Reshaping a nanobody against a thioredoxin family protein

The target, a thioredoxin family protein from Pseudomonadota: MMSVQAINQQQFTELQTLKQGVQLYRFWAPWCPPCRAMGPIYEQVAEMLGTKALFGEVNVDEEPTLSAAHAIRSIPTLVIYKDGSEVKRFSGLMNAKDLQALTEQYL

The starting nanobody (VHH): EVQLVESGGGLVQAGGSLGLSCSASGLVFIFNTMGWYRQAPGKQREFVARINLDGSTDYADTVKGRFTISRDNAKNTVYLQMNSLKPEDTAVYYCSSKLFNRPEYWGQGTLVTVSS

Predicted starting complex, target first:
């Protein structure tokens, strides 16, 4: 099951035209150990909440323009959009309970 | 589980109109591209219409000007309004849903028969 969606710049632009809904984006890279540790946590929460929000991920090596546009200075970084606006940003590792609770605040 | 359920099919005389609807569940509807395809007996499934996230639409040349796709995000429903129907529009009409990296999902279809 593919609850987490890899997002490129074109897809992000398309999603932003909606101005509606809740979208999460984790900025990550394969060379980043805490990013790899976050992967299963993010997938777990995406399975629980994936009918309520878009769970996206952005590989910073593959999408440097998208990463630069978000001023990503460290990874992993989670960015939450609600109704077309960024409402929350968090850098570092978070457990599944906290990520689920954070996401639910914006649903 | 993603479910797409079409309704509104039936028998209609040439020149008539028919509206189809497709209810979606098990997905975040607003983020999905929604579409309609059709398959006549003995033929391959063919594209009819698509409505993208930004509301833009695409149509097969054979239906332009006669068919209109629309969506109601509050109701998780996509529609196909079919006007000026012709016997060659006779087919099973399938609703489709696509979200980026996921496989495309399909409904079971609804039969439209256009008599002369």
């Amino acid at each position: 099951m593919m609850s987490v969606q890899a997002i490129n710049q074109q897809q992000f632009t398309e999603l932003q035209t909606l101005k509606q809904g809740v979208q999460l984006y984790r900025f990550w890279a394969p060379w980043c150990p805490p990013c790899r540790a976050m992967g299963p946590i993010y997938e777990q929460v995406a399975e629980m909440l994936g009918t309520k929000a878009l769970f996206g991920e952005v590989n910073v090596d593959e999408e440097p323009t998208l990463s630069a546009a978000h001023a990503i200075r460290s990874i992993p970084t989670l960015v939450i959009y609600k109704d077309g606006s960024e409402v929350k940003r968090f850098s570092g590792l978070m457990n599944a309970k906290d990520l689920q609770a954070l996401t639910e605040q914006y649903l | 589980e993603v479910q797409l359920v079409e309704s509104g099919g039936g028998l209609v005389q040439a020149g008539g109109s028919l509206g189809l609807s497709c209810s979606a569940s098990g997905l975040v509807f607003i983020f999905n591209t929604m579409g309609w395809y059709r398959q006549a007996p003995g033929k391959q499934r063919e594209f009819v219409a698509r409505i993208n996230l930004d509301g833009s639409t695409d149509y097969a040349d054979t239906v332009k000007g006669r068919f209109t796709i629309s969506r109601d995000n509050a109701k998780n429903t996509v529609y196909l309004q079919m006007n000026s129907l012709k016997p060659e529009d006779t087919a099973v009409y399938y609703c489709s849903s696509k979200l980026f990296n996921r496989p495309e999902y399909w409904g079971q279809g609804t039969l439209v028969t256009v008599s002369s």

The site takes in the target's N-terminal stretch from Met2 to Ile7, a helix from Gln11 to Leu18, and the nearby segments Gln20 to Gln23 and Gly50 to Leu54. The binder's CDR1 lies against those two segments and the helix, CDR2 meets the helix, and CDR3 reaches from the helix to the N-terminus. Residues are numbered sequentially along each chain, not by an antibody scheme.

All structures and binding outcomes here are computational estimates, and none has been measured. Each round mutates the template, meaning the best design so far, and is judged against it.

Round 1. What happens when the binder's Phe100, in CDR3, is changed to Leu?

Result: Predicted affinity is essentially unchanged, and the template stays. Phe100 packs against the target's Ile7, Gln11 and Leu15. Leucine gives up Ile7 but holds the other two, so a smaller hydrophobic side chain seems adequate here.

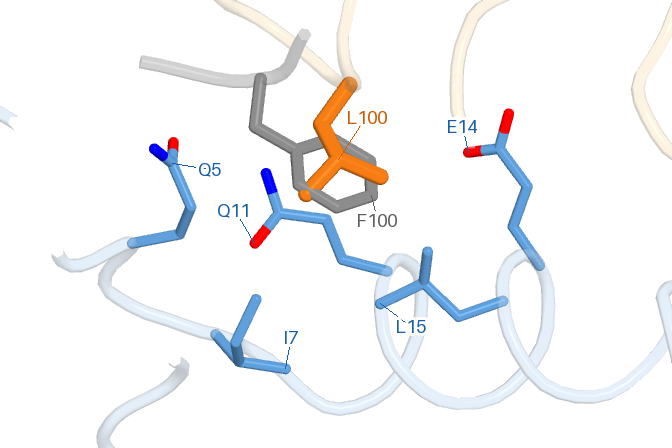
Phe100 to Leu beside the target's Ile7, Gln11 and Leu15, with the old side chain gray, the new one orange and target residues blue. Dashes in these pictures mark polar contacts in a single prediction; a bond that most other predictions lack is treated as absent in the text.

Round 2. How does the binder fare with Thr33 to His in CDR1 together with Phe100 to His?

Result: It is predicted to bind far worse, and both mutations are dropped. Thr33 has no steady contact, and His33 only grazes the target's Glu14. His100 keeps Gln11 and hydrogen-bonds to Glu14, but loses Ile7 and Leu15. Giving up hydrophobic packing may be the cost, though the two mutations cannot be separated.

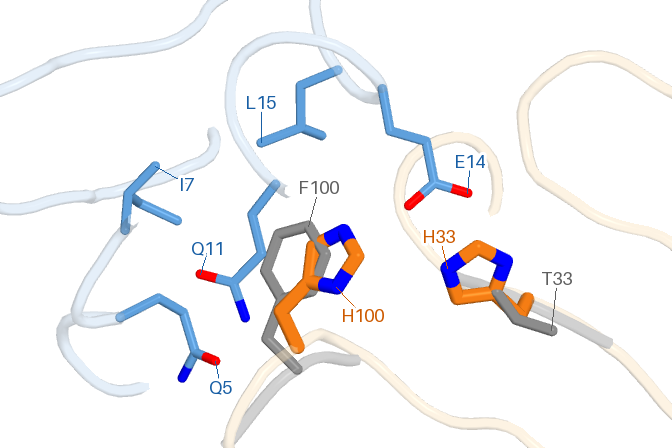
Thr33 to His and Phe100 to His near the target's Ile7, Gln11, Glu14 and Leu15.

Round 3. What follows from Phe31 to Gln in CDR1?

Result: Predicted affinity decreases sharply, so Phe31 stays. Its ring rests against the target's Leu15, Leu18, Gly21, Gln23 and Leu54, whereas the glutamine variant cannot be placed reliably. A flexible, polar amide is probably a poor substitute among three leucines.

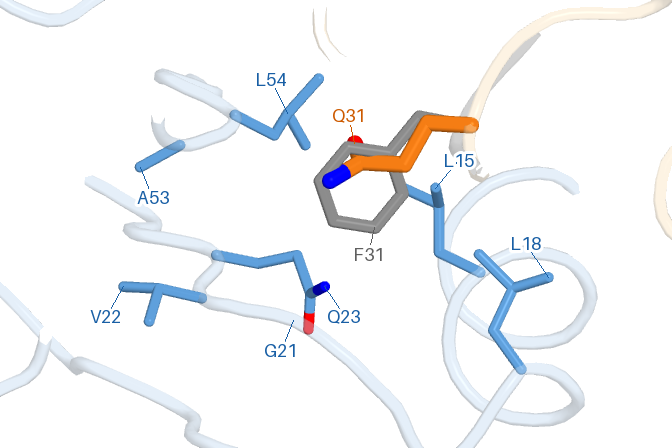
Phe31 to Gln among the target's Leu15, Leu18, Gln23 and Leu54.

Round 4. What does Arg102 to Phe do in CDR3?

Result: It is predicted to improve binding, and Phe102 enters the template. Arginine makes a hydrogen bond to the backbone of the target's Met2; phenylalanine instead lies along Met2, Ser3, Val4 and Gln5. The binder's Leu99 also trades packing against Gln5 for a backbone hydrogen bond to it, and Phe100 gains contact with Gln5. A broad ring appears to seat the loop better against this stretch.

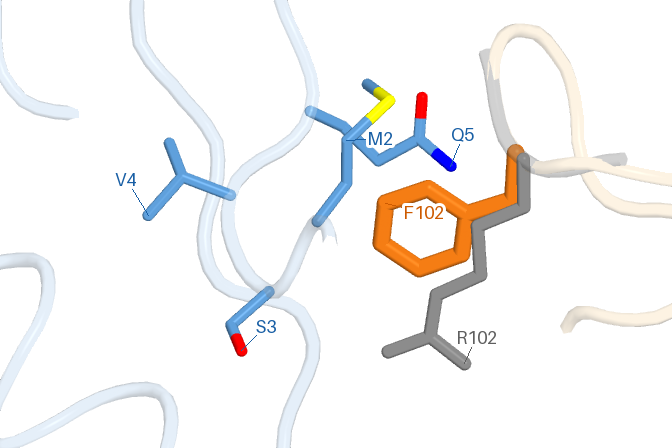
Arg102 to Phe along the target's Met2, Ser3, Val4 and Gln5.

Round 5. What is the effect of Leu99 to Asn, also in CDR3?

Result: The variant is predicted to bind much worse and is set aside. Leu99 hydrogen-bonds to the target's Gln5 and lies near its Leu54, but with asparagine the model finds no convincing arrangement. Either residue could supply a backbone bond, so the nonpolar side chain probably matters.

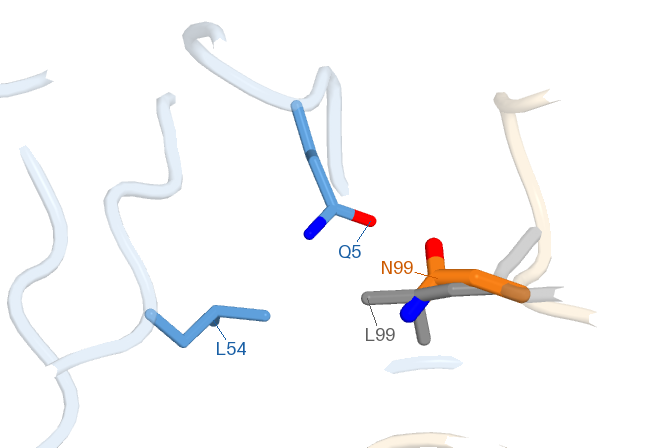
Leu99 to Asn near the target's Gln5 and Leu54.

Round 6. How does Phe102 to Lys compare with the template?

Result: Predicted affinity decreases, and Phe102 remains. Lysine reaches the target's Met2 and Gln5 but misses Ser3 and Val4. Elsewhere in the binder, Leu99 loses its hydrogen bond to Gln5, Phe100 its contact with Gln5, and Leu53 its contact with Glu14. Like arginine, this slender, charged side chain seems to support the loop less well than a ring.

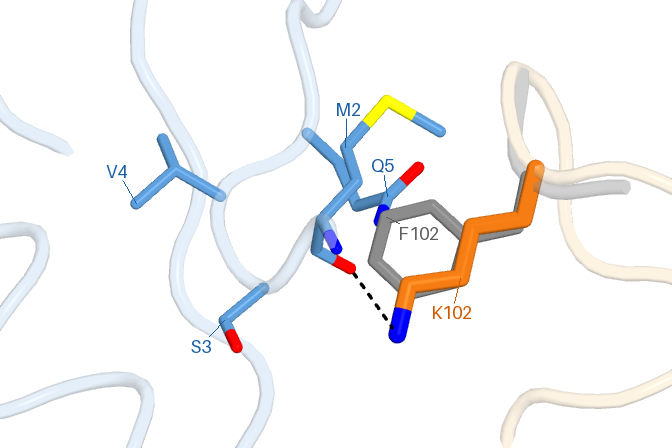
Phe102 to Lys beside the target's Met2, Ser3, Val4 and Gln5.

Round 7. What comes of Tyr105 to Trp at the end of CDR3?

Result: The mutation is expected to hurt binding and is not kept. Tyrosine just brushes the target's Met1, while tryptophan packs against Met2. However, the binder's Leu99 loses its hydrogen bond to Gln5 and Phe100 its packing there, suggesting that the larger ring shifts the loop.

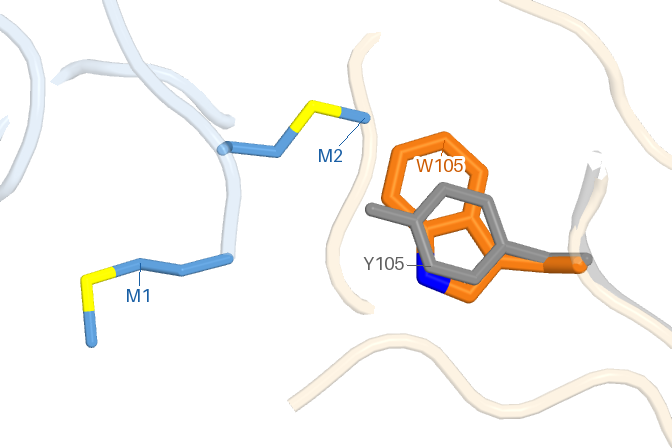
Tyr105 to Trp near the target's Met1 and Met2.

Round 8. How does the design respond to Phe31 to Leu?

Result: This is predicted to impair binding severely, so the template stands. Phenylalanine spans the target's Leu15, Leu18, Gln23 and Leu54, and the leucine variant has no dependable bound position. Taken with glutamine, this suggests that the patch needs the ring's size and flat shape, beyond hydrophobicity alone.

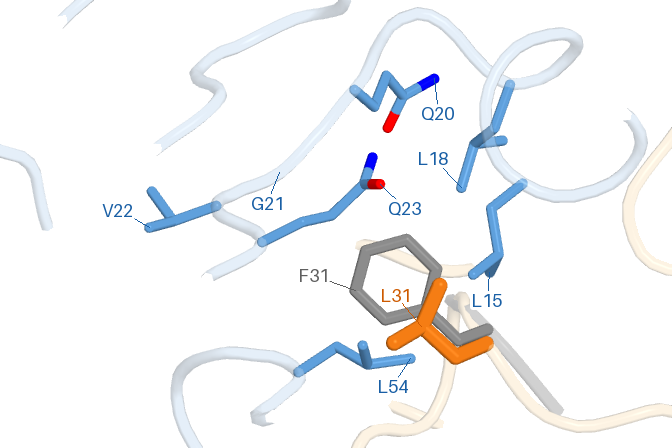
Phe31 to Leu, with the variant laid onto the earlier design's pose, near the target's Leu15, Leu18, Gln23 and Leu54.

Round 9. What about Leu53 to Ser in CDR2 combined with Phe100 to Val?

Result: The pair is predicted to diminish binding greatly and is discarded. In the template, Leu53 packs against the target's Glu14, and Phe100 against Gln5, Ile7, Gln11, Glu14 and Leu15. The variant's placement is uncertain. Both mutations remove nonpolar bulk facing the helix, and either or both could be responsible.

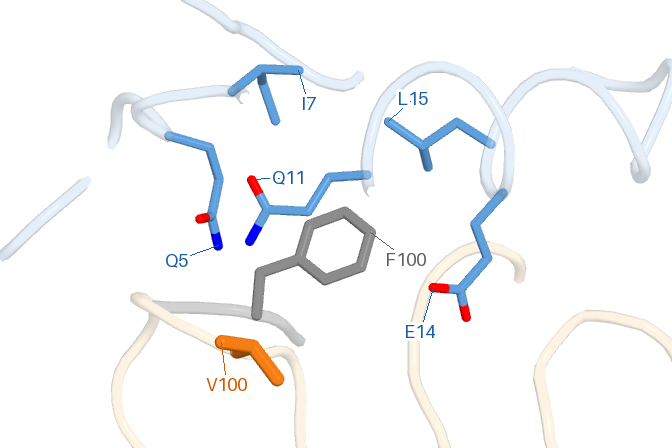
Phe100 to Val, with the variant laid onto the earlier design's pose, near the target's Ile7, Gln11 and Leu15.

Round 10. Where does Leu53 to Ile leave the design?

Result: Predicted binding is about the same, and Leu53 is retained. Isoleucine keeps the contact with the target's Glu14 and adds Leu15, while the binder's Phe31 picks up Val22. These additions bring no clear benefit, and the two similarly sized side chains seem interchangeable.

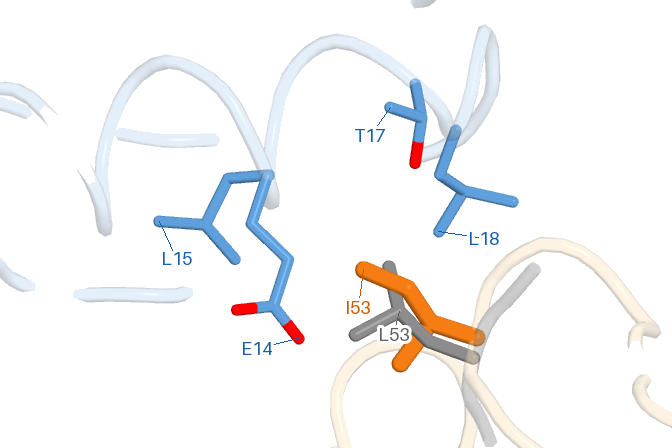
Leu53 to Ile beside the target's Glu14 and Leu15.

Round 11. What happens with Gly26 to Asn in CDR1 plus Phe100 to Tyr?

Result: Predicted affinity increases, and both mutations join the template. Asn26, like glycine, scarcely reaches the target's Thr51. Tyr100 still packs against Ile7, Gln11 and Leu15, and now hydrogen-bonds to Glu14, presumably through its hydroxyl. Unlike histidine, it makes that bond while keeping the hydrophobic contacts. This is a plausible source of the gain, but neither mutation is tested alone.

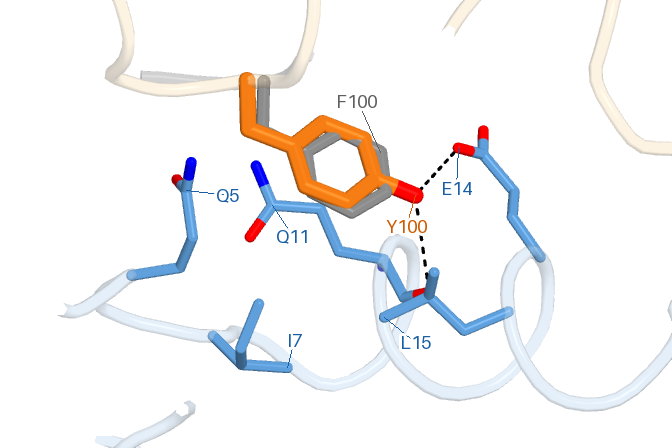
Phe100 to Tyr among the target's Ile7, Gln11, Glu14 and Leu15.

Round 12. What does the binder's Asp54 to Leu do in CDR2?

Result: It is predicted to boost binding and is carried forward. Aspartate makes only glancing contact with the target's Thr17, whereas leucine packs against Glu14, Thr17 and Leu18. It probably covers more of the helix's nonpolar surface, and it also removes a negative charge near Glu14.

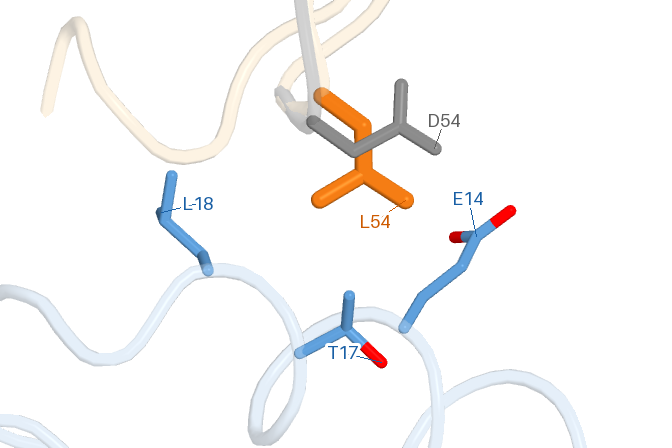
The binder's Asp54 to Leu beside the target's Glu14, Thr17 and Leu18.

Round 13. How do Leu27 to Asn in CDR1 and Leu99 to Phe act together?

Result: The design is predicted to bind far worse, and neither mutation is adopted. Leu27 only skims the target's Thr51, while Leu99 bonds to Gln5 and packs against the target's Leu54. The variant yields no trustworthy complex, so contacts cannot show which mutation is at fault.

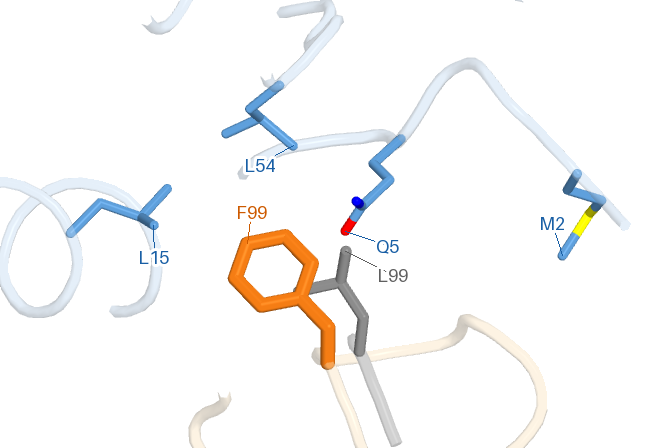
Leu99 to Phe near the target's Gln5, Leu15 and Leu54.

Round 14. What follows when the binder's Asn26 is changed to Phe?

Result: Predicted affinity decreases steeply, and Asn26 stays. The ring exchanges a faint contact with the target's Thr51 for packing against Gly21, and the binder's Leu99 loses its hydrogen bond to Gln5. Bulk at this edge may displace the binder, though the contacts do not fully explain so large a drop.

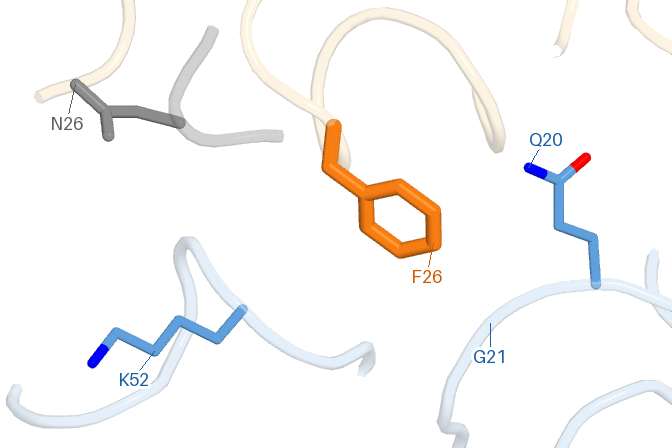
Asn26 to Phe, with the old binder laid onto the new pose, near the target's Gln20, Gly21 and Lys52.

Round 15. What is the effect of Tyr100 to Ile?

Result: Isoleucine is expected to hurt binding, so tyrosine is kept. Both pack against the target's Gln5, Ile7, Gln11 and Leu15. Isoleucine adds the target's Leu54, and the binder's Asn101 gains a hydrogen bond to Gln11, but the bond to Glu14 disappears. The additions apparently fail to make up for tyrosine's ring and hydroxyl.

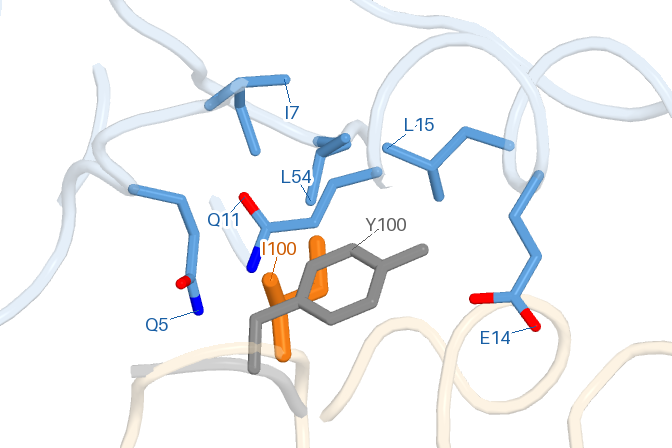
Tyr100 to Ile among the target's Gln5, Ile7, Gln11, Glu14, Leu15 and Leu54.

Round 16. How does Leu99 to Phe fare on its own?

Result: It is predicted to impair binding, and the template is unchanged. Phenylalanine packs against the target's Gln5, Leu15 and Leu54 but loses the backbone bond to Gln5, and the binder's Asn101 loses its bond to the backbone of Ala6. The ring may push the chains apart. The drop is smaller than in round 13, suggesting that Leu27 to Asn adds to the loss there.

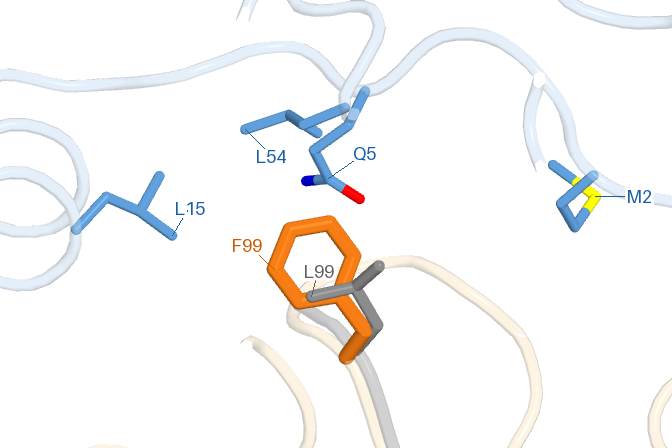
Leu99 to Phe against the target's Gln5, Leu15 and Leu54.

Round 17. What does Phe102 to Val do?

Result: The variant is predicted to bind worse and is not kept. Phenylalanine covers the target's Met2, Ser3 and Gln5, while valine hardly reaches Met2 and Gln5. The binder's Leu99 again trades its hydrogen bond to Gln5 for packing. Valine is nonpolar but probably too short.

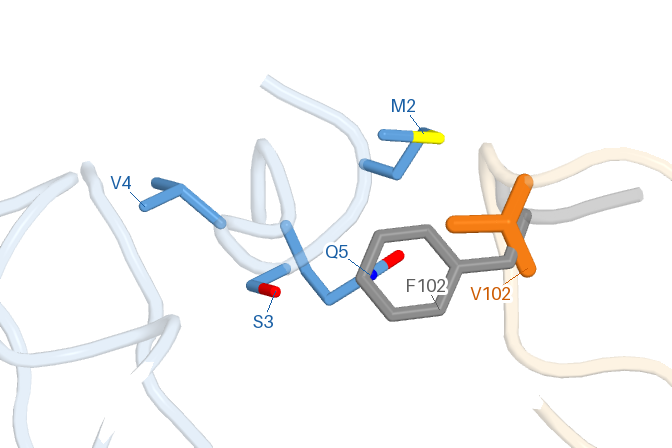
Phe102 to Val beside the target's Met2, Ser3 and Gln5.

The best design overall comes from round 12 and carries Gly26 to Asn, Asp54 to Leu, Phe100 to Tyr and Arg102 to Phe. It is predicted to bind far better than the starting nanobody, with a confidently modelled interface.

Its sequence: EVQLVESGGGLVQAGGSLGLSCSASNLVFIFNTMGWYRQAPGKQREFVARINLLGSTDYADTVKGRFTISRDNAKNTVYLQMNSLKPEDTAVYYCSSKLYNFPEYWGQGTLVTVSS

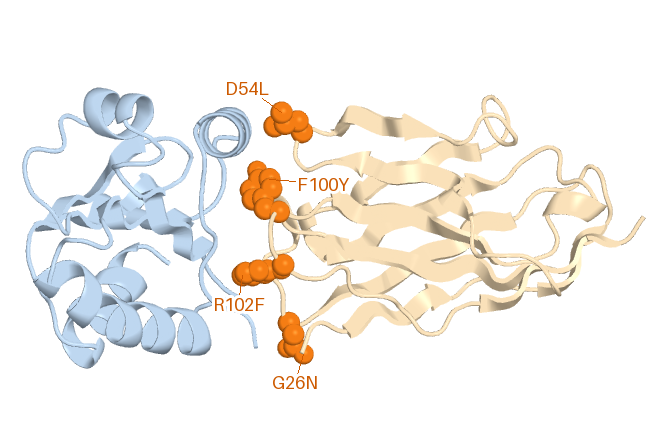
The whole final complex, with the target pale blue, the binder pale orange and the side chains that differ from the start as orange spheres.

Against this target, the predictions favor three aromatic side chains on the binder. Phe31 covers the patch around the target's Leu15, Leu18 and Leu54, and Phe102 lies along the N-terminal stretch. Position 100 needs hydrophobic bulk against Gln11 and Leu15, with tyrosine also offering a hydrogen bond to Glu14. Facing the helix, the binder does best with Leu or Ile at 53 and Leu at 54. The binder's Leu99 and Asn101 supply hydrogen bonds to the target's Gln5 and Ala6, while Val28 and Ile30, never varied, add packing nearby.

The predictions argue against smaller or polar replacements at 31, charged or short side chains at 102, Asn or Phe at 99, and larger rings at 26 and 105. Above all, they disfavor new contacts that come at the expense of the hydrogen bonds between CDR3 and the target's N-terminal stretch.